Our target was a peptidase C39 domain-containing protein from unclassified Queuovirinae.

Target sequence: MTIKLQHQPDQITCVSACAAMLMDRPVEAVVDEFHDDFYNYFIELDSYLAKHGVKLERTLNRQFLEHGAVYVLLVPSLNSHAHFHQVLADTRGAEVKIYDPARKGTQRYVGPCQAVEPGETEIISWVIDYKVVKAPAIGVE

Starting nanobody, numbered sequentially rather than by an antibody scheme: QLQLVESGGGLVQAGGSMRLSCAASRNIGRLGVGWHRQAPGKQRELVAKIYRGLTIYADSVKGRFTISRDNTKNTVYLQMNSLKVEDTAVYYCAASGFDYYPEYWGQGTQVTVSS

Predicted complex (target, then binder):
Amino acid sequence: MTIKLQHQPDQITCVSACAAMLMDRPVEAVVDEFHDDFYNYFIELDSYLAKHGVKLERTLNRQFLEHGAVYVLLVPSLNSHAHFHQVLADTRGAEVKIYDPARKGTQRYVGPCQAVEPGETEIISWVIDYKVVKAPAIGVE
Amino acid sequence: QLQLVESGGGLVQAGGSMRLSCAASRNIGRLGVGWHRQAPGKQRELVAKIYRGLTIYADSVKGRFTISRDNTKNTVYLQMNSLKVEDTAVYYCAASGFDYYPEYWGQGTQVTVSS
């Protein structure tokens, strides 16, 4: 099962959009449910997702993407200088696919291949925040 | 309430080193934490920030300053090497949610670099 790309509704909701993609839930619903609690430090992404049947795991390996997994990545923002951004990497197919929830019409990361369209930047540096251990909606069991 | 307290500032000779500490009143593992500075007559500027192992540095300090954190002590550090007179400023610890502007600020610590 593939990840369905969703876009953050504003510049501060990329984590909610990543959660929405992992659950296959509308990003607007996830923002309403999660963003303020995350913003005010009441809940972490992994704790929120656990309530919804998605299991994330922190790994000692913060850099190497292994084949056959889905990862939550931290990257420098392309759209807000000196800010952090979150994207998903899916390594289960023949190519690494990047699902960047950046707002439509803004700059976004694409997989480690040539950037082929205006507004795209090939991902070359990241930190692994989590490995996805369980996410039934996207076929990770 | 999150409280941030800076320490470690003072007078240092150009070319020297200094380490600033930012002690937090609560667990800060979920926060982006950073250092900003303000020289007399200038706007406050980002120096460095860290979130879950990802670091960002201002160009003017890259290679000379290192931000790090000790989650067991709820403390973030700024190691400043090869200090220059233009590094003279009040240094503020600041914390924010993942991708927000800082919402929590310390009172600041003066760093003075003499030639």

Every structure and every effect on binding described here came from computational prediction, not from a laboratory test.

## Candidate 1: L54R

The L54R form of the binder was predicted to grip the target less tightly than the starting design, which remained the current lead. The substitution put a positive charge in place of a hydrophobic side chain in CDR2. Neither version could be placed reliably on the target, so we had no contacts to explain the difference.

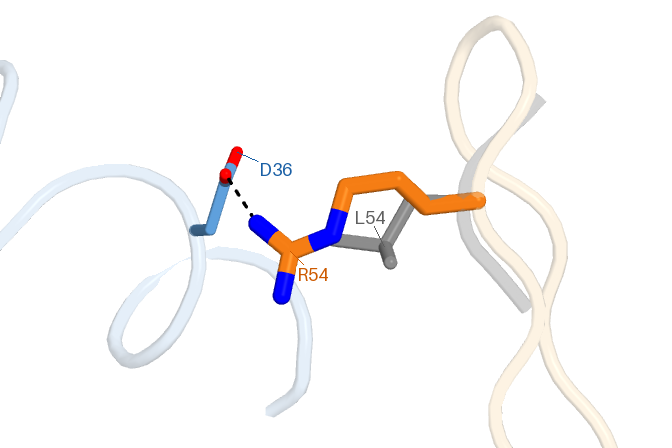
L54R near target Asp36, with the old binder laid onto the new pose, the old side chain in gray, the new one in orange and the target residue in blue. In every panel, a dashed line is a polar contact in that particular model; only those that persist from model to model count as bonds in the text.

## Candidate 2: Y100G

As for Y100G, in CDR3, this candidate was predicted to bind more tightly, and it became the current lead. The binder now settled into a definite position, with its Gly100 just brushing target Tyr39 and His83. Perhaps the tyrosine ring had been too bulky there, or glycine let the loop bend to fit.

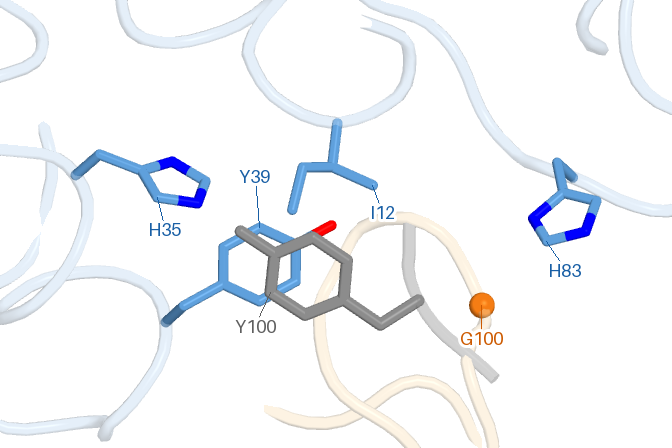
Y100G, with target Ile12, His35, Tyr39 and His83.

## Candidate 3: L31V and K49L

L31V in CDR1 and K49L in CDR2 left the binder likely on par with the current lead, and neither was kept. The shorter Val31 only grazed target Tyr41, where leucine had rested. Leu49 still lay against target Phe84 but could not make lysine's hydrogen bond to the backbone of target Ala82.

The binder also shifted, losing hydrogen bonds to target Tyr41 and Arg62 and forming others with Ser77, Ala82 and Phe84. These changes may have cancelled out.

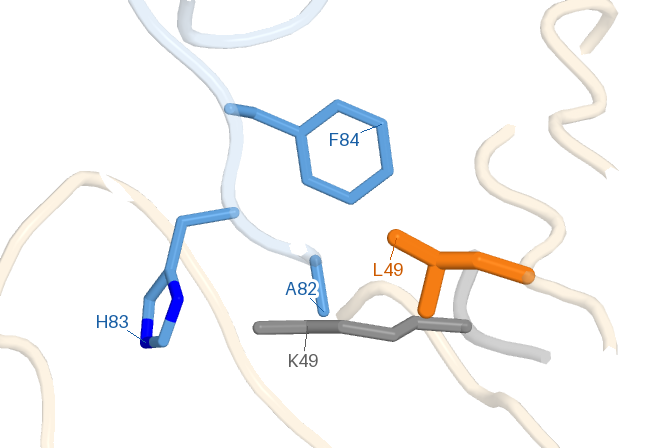
K49L, with target Ala82, His83 and Phe84.

## Candidate 4: R52H

R52H, in CDR2, was likely a setback, and it was dropped. The binder's Arg52 had formed salt bridges with target Glu44 and Asp129 and leaned on Leu74, despite the like charge of target Arg58 nearby. With histidine, the binder's placement became uncertain. A shorter, mostly neutral side chain probably served those acidic partners poorly.

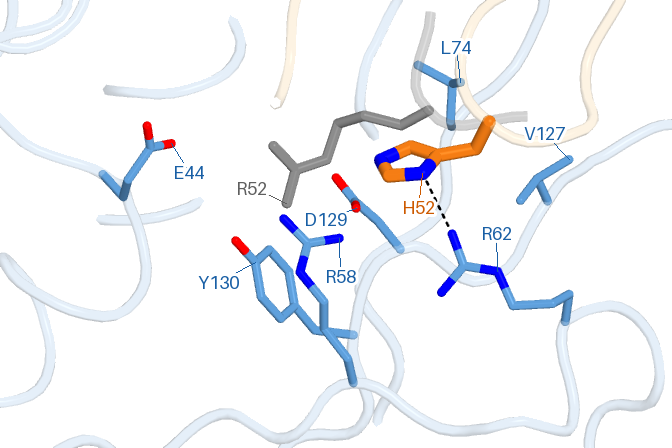
R52H, with target Glu44, Arg58, Arg62, Leu74 and Asp129.

## Candidate 5: D99I

The D99I variant was set against the current lead, and its predicted binding was inferior. Asp99, in the binder's CDR3, had rested against target Ile12 and hydrogen-bonded through its backbone to target His83. Isoleucine gave no dependable binding geometry, so we could only suspect that its branched, hydrophobic side chain fitted the loop badly. Aspartate stayed.

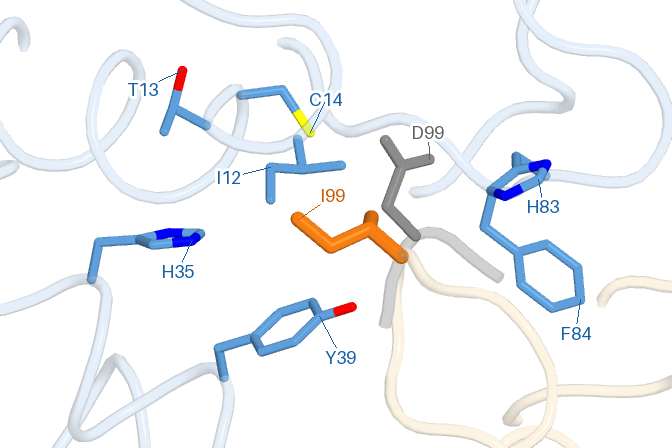
D99I, with target Ile12, Tyr39, His83 and Phe84.

## Candidate 6: S96I

The computed outcome of S96I, also in CDR3, was a large loss of binding, so serine was retained. It had made only glancing contact with target Tyr41, too little to explain the drop, and the variant had no reliable placement. One possibility was that the larger isoleucine disturbed the shape of the loop.

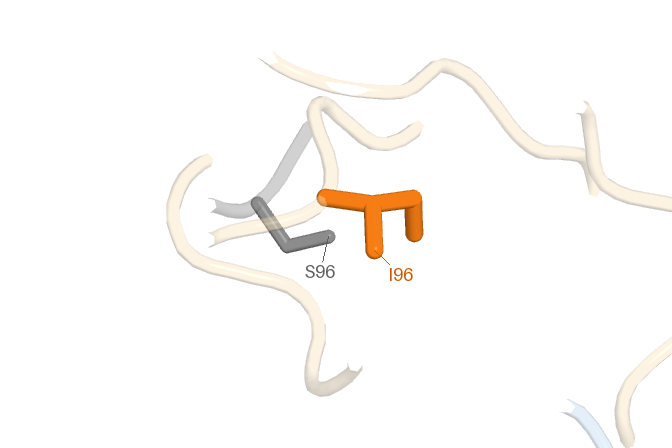
S96I, with the variant laid onto the earlier design's pose and no target residue close enough to be drawn.

## Candidate 7: R52D

The R52D form was predicted to hold the target less tightly and was set aside. It reversed the charge of the CDR2 residue that had paired with target Glu44 and Asp129. Repulsion between the acids was a plausible cause, though no trustworthy complex emerged to show it.

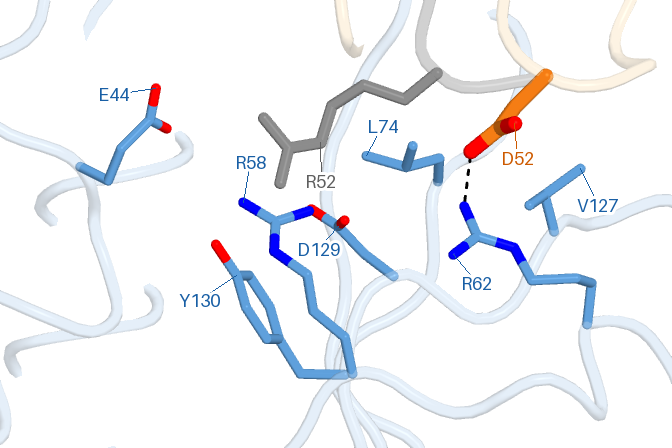
R52D, with target Glu44, Arg58, Arg62 and Asp129.

## Candidate 8: D99S

Turning to D99S, the modelled binding was about the same as that of the current lead, which stayed in place. Ser99 preserved the backbone hydrogen bond from CDR3 to target His83 and rested against target Tyr39 instead of Ile12. The negative charge therefore seemed dispensable, at least with a small serine in this design.

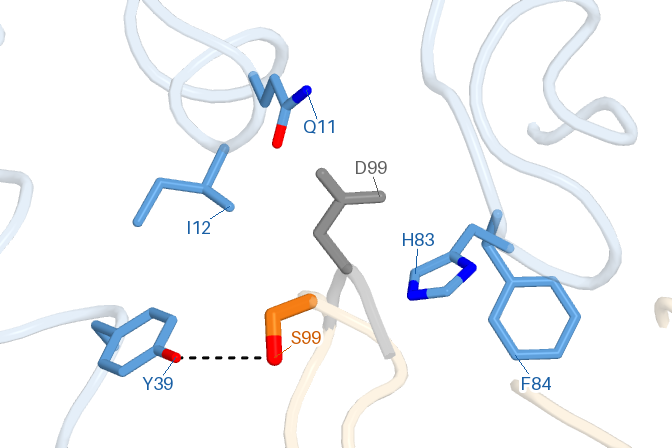
D99S, with target Ile12, Tyr39 and His83.

## Candidate 9: G97R

G97R in CDR3 likely made a far better binder, and it became the current lead. Glycine had offered only a backbone hydrogen bond to target Tyr41. Arginine lay against the target's Phe38, Tyr39 and Tyr41, hydrogen-bonded to the Phe38 backbone and formed a salt bridge with Glu44. Its long stem and charged tip appeared well suited to an aromatic patch with an acid beside it.

Elsewhere, binder Phe98 left target Phe38 and gained a backbone-to-backbone hydrogen bond with Phe84, while binder Ile56 drew away from target Ala82 and His83.

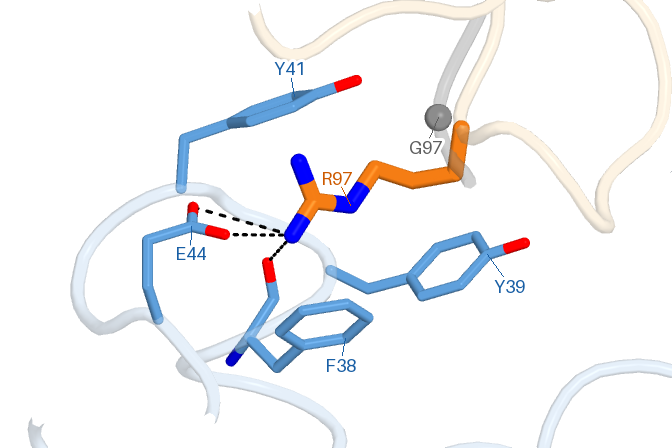
G97R, with target Phe38, Tyr39, Tyr41 and Glu44.

## Candidate 10: R30W

R30W, in CDR1, was likely a major setback, and it went no further. The binder's Arg30 had nestled against target Tyr41 and Glu44, hydrogen-bonding to the backbone of the first and forming a salt bridge with the second. Tryptophan found no lasting contact with the target, presumably because a rigid, uncharged ring could not replace that flexible positive arm.

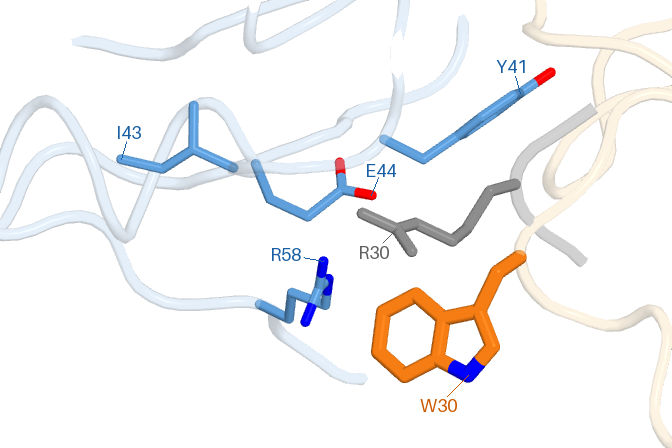
R30W, with target Tyr41, Ile43, Glu44 and Arg58.

## Candidate 11: R52I

Set against the current lead, the R52I variant had inferior predicted binding and was not kept. From CDR2, isoleucine made contact with target Arg62, Leu74 and Val127, but the salt bridge to Asp129 and the backbone hydrogen bond to Arg62 were gone. Binder Arg30 also left target Tyr41 for other partners. Hydrophobic contact apparently did not repay those losses.

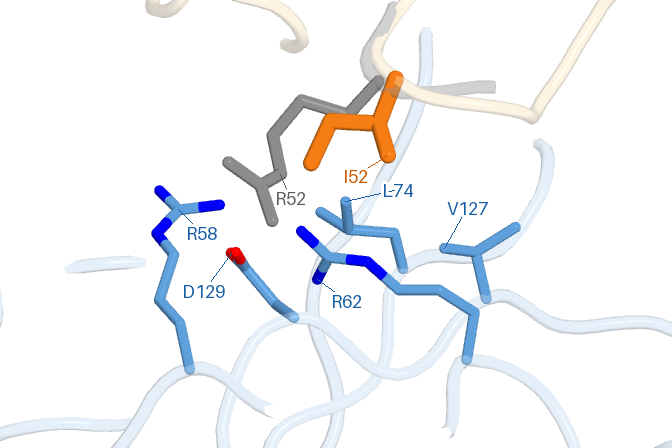
R52I, with target Arg58, Arg62, Leu74, Val127 and Asp129.

## Candidate 12: G32A

The predicted outcome of G32A, in CDR1, was a gain in binding, making this the current lead. Glycine had had no consistent contact with the target, whereas alanine's methyl group met target Phe84 and probably filled a small hydrophobic gap.

Binder Ile56 returned to target Ala82, and binder Asp99 regained its backbone hydrogen bond to target His83. The gain came even though binder Arg97 lost its salt bridge and its hydrogen bond to target Phe38.

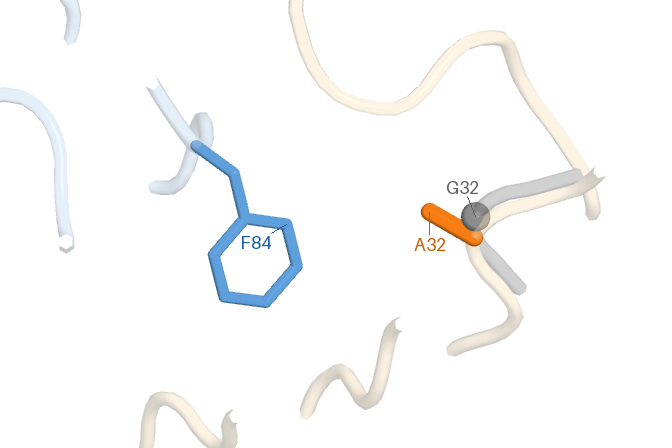
G32A, with target Phe84.

## Candidate 13: D99Y

The D99Y form was expected to grip the target less tightly, so aspartate remained in CDR3. Tyrosine kept the backbone hydrogen bond to target His83 and spread over Ile12, Val15, Phe38 and Tyr39, but gave up the hydrogen bond to Tyr39. Binder Arg97 regained its salt bridge yet lost touch with target Tyr39, suggesting that the new ring crowded its neighbors.

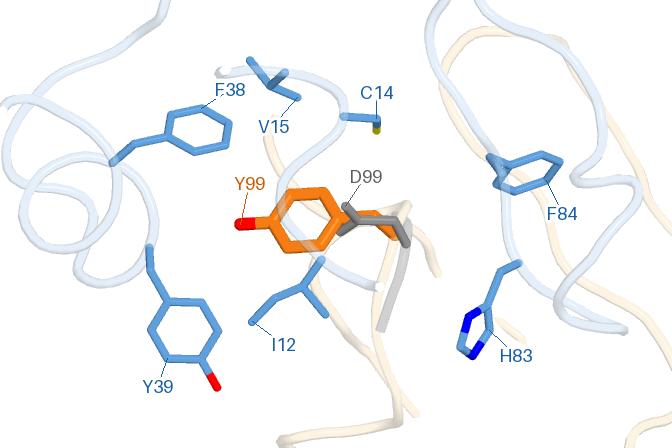
D99Y, with target Ile12, Val15, Phe38, Tyr39 and His83.

## Candidate 14: R30W and R52K

As for R30W together with R52K, the binder was predicted to bind more loosely, and both were dropped. In CDR1, Trp30 touched target Glu44 but lacked arginine's salt bridge there and its hydrogen bond to target Tyr41. In CDR2, Lys52 still reached target Leu74 and paired with Asp129, though the backbone hydrogen bond to Arg62 disappeared. The contacts pointed more toward tryptophan as the cause, but R52K was never tried alone.

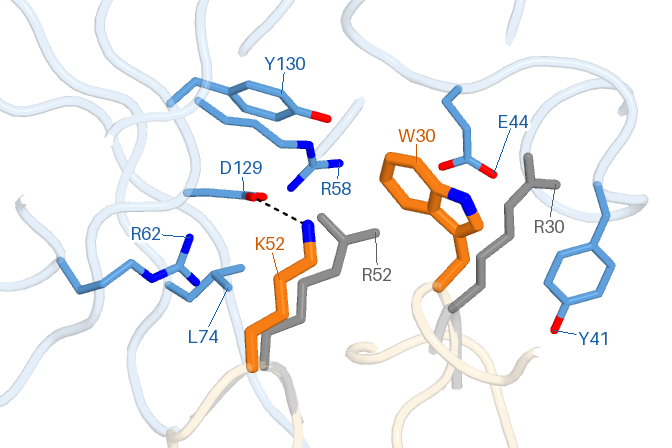
R30W and R52K, with target Tyr41, Glu44, Arg62, Leu74 and Asp129.

## Candidate 15: D99N

D99N in CDR3 likely made a far poorer binder than the current lead, and it was discarded. Asparagine lay against target His83 and Phe84, exchanging the hydrogen bonds to Tyr39 and His83 for a bond to the Phe84 backbone. Binder Ala32 lost target Phe84, and framework Leu46 lost target Ala82, while other contacts formed.

Asparagine and aspartate are nearly the same size, and neutral serine had been tolerated earlier, so neither bulk nor charge alone explained this. The amide may have drawn the loop into a less favorable arrangement.

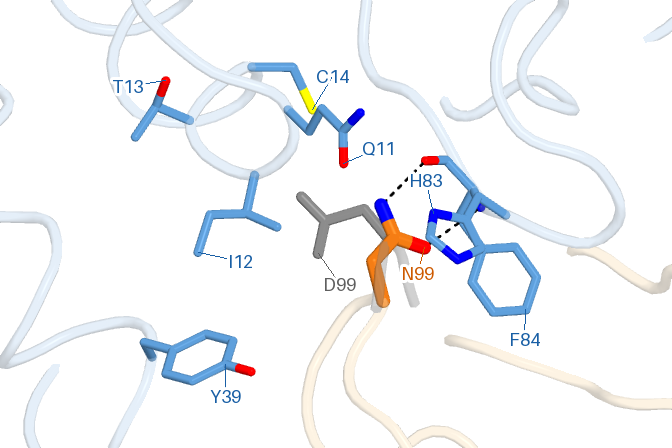
D99N, with target Ile12, Tyr39, His83 and Phe84.

## Candidate 16: F98L and Y101N

F98L with Y101N, both in CDR3, was likely an improvement, and this candidate became the current lead. Phe98 had touched target Cys14, Val15, Leu74 and Phe84 through Gln86. The smaller Leu98 sat against target Val15 and Phe38 and kept the backbone pairing with Phe84. Asn101 hydrogen-bonded to target His83, where tyrosine had simply rested.

Binder Arg97 also gained hydrogen bonds to target Phe38 and Tyr41 and recovered its salt bridge with Glu44. Smaller side chains may have let the loop seat better, but neither substitution could be credited alone.

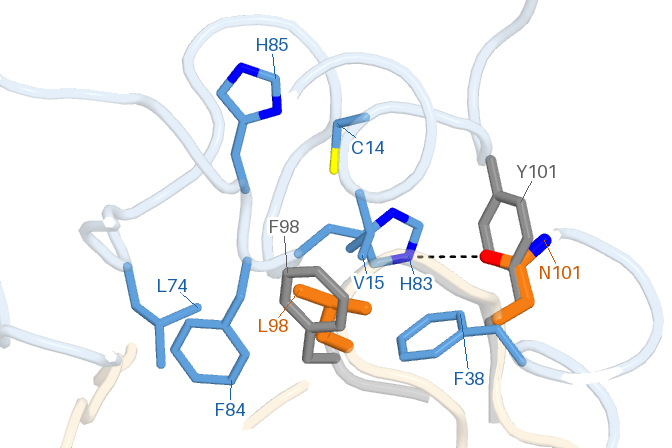
F98L and Y101N, with target Val15, Phe38, His83 and Phe84.

## Candidate 17: R97I

When the R97I variant was set against the current lead, its computed binding was far inferior, so arginine stayed in CDR3. Isoleucine retained contact only with target Tyr39, losing Phe38, Tyr41 and the salt bridge to Glu44. Binder Asp99 also lost its hydrogen bonds to target Tyr39 and His83. A short hydrophobic side chain seemed to lack both the reach and the polar tip for this site.

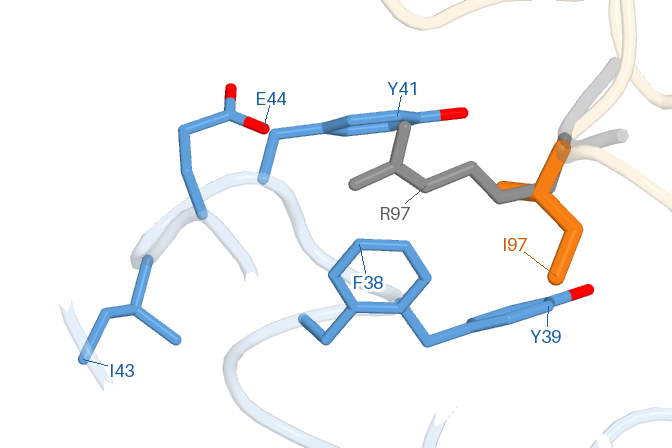
R97I, with target Phe38, Tyr39, Tyr41 and Glu44.

## What the predictions favored

The best design overall carried Y100G, G97R, G32A, F98L and Y101N, and it was predicted to bind far better than the start, with a confidently modelled interface.

Final sequence: QLQLVESGGGLVQAGGSMRLSCAASRNIGRLAVGWHRQAPGKQRELVAKIYRGLTIYADSVKGRFTISRDNTKNTVYLQMNSLKVEDTAVYYCAASRLDGNPEYWGQGTQVTVSS

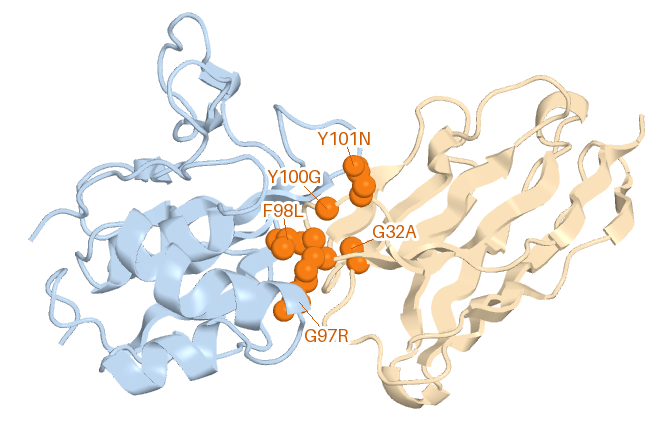
The whole final complex, with the target in pale blue, the binder in pale orange and the side chains that differ from the start as orange spheres.

So what did this target want? The predictions favored arginine at binder positions 30 and 97, lying against target Tyr41 and pairing with Glu44, and at position 52, pairing with target Asp129. Hydrophobic contact came from the binder's Ala32, Tyr51, Leu54 and Ile56 around target Phe84, and from its Leu31 on target Tyr41.

In the rest of CDR3, they favored modest side chains and backbone hydrogen bonds to target Tyr39, His83 and Phe84. That meant serine at 96, aspartate at 99 (with serine tolerated in an earlier design), glycine at 100, and leucine at 98 together with asparagine at 101.

They argued against tryptophan at 30, histidine, aspartate or isoleucine at 52, arginine at 54, and isoleucine at 96 or 97. They also disfavored tyrosine at 100 and isoleucine, tyrosine or asparagine at 99, where touching more of the target did not mean better predicted binding.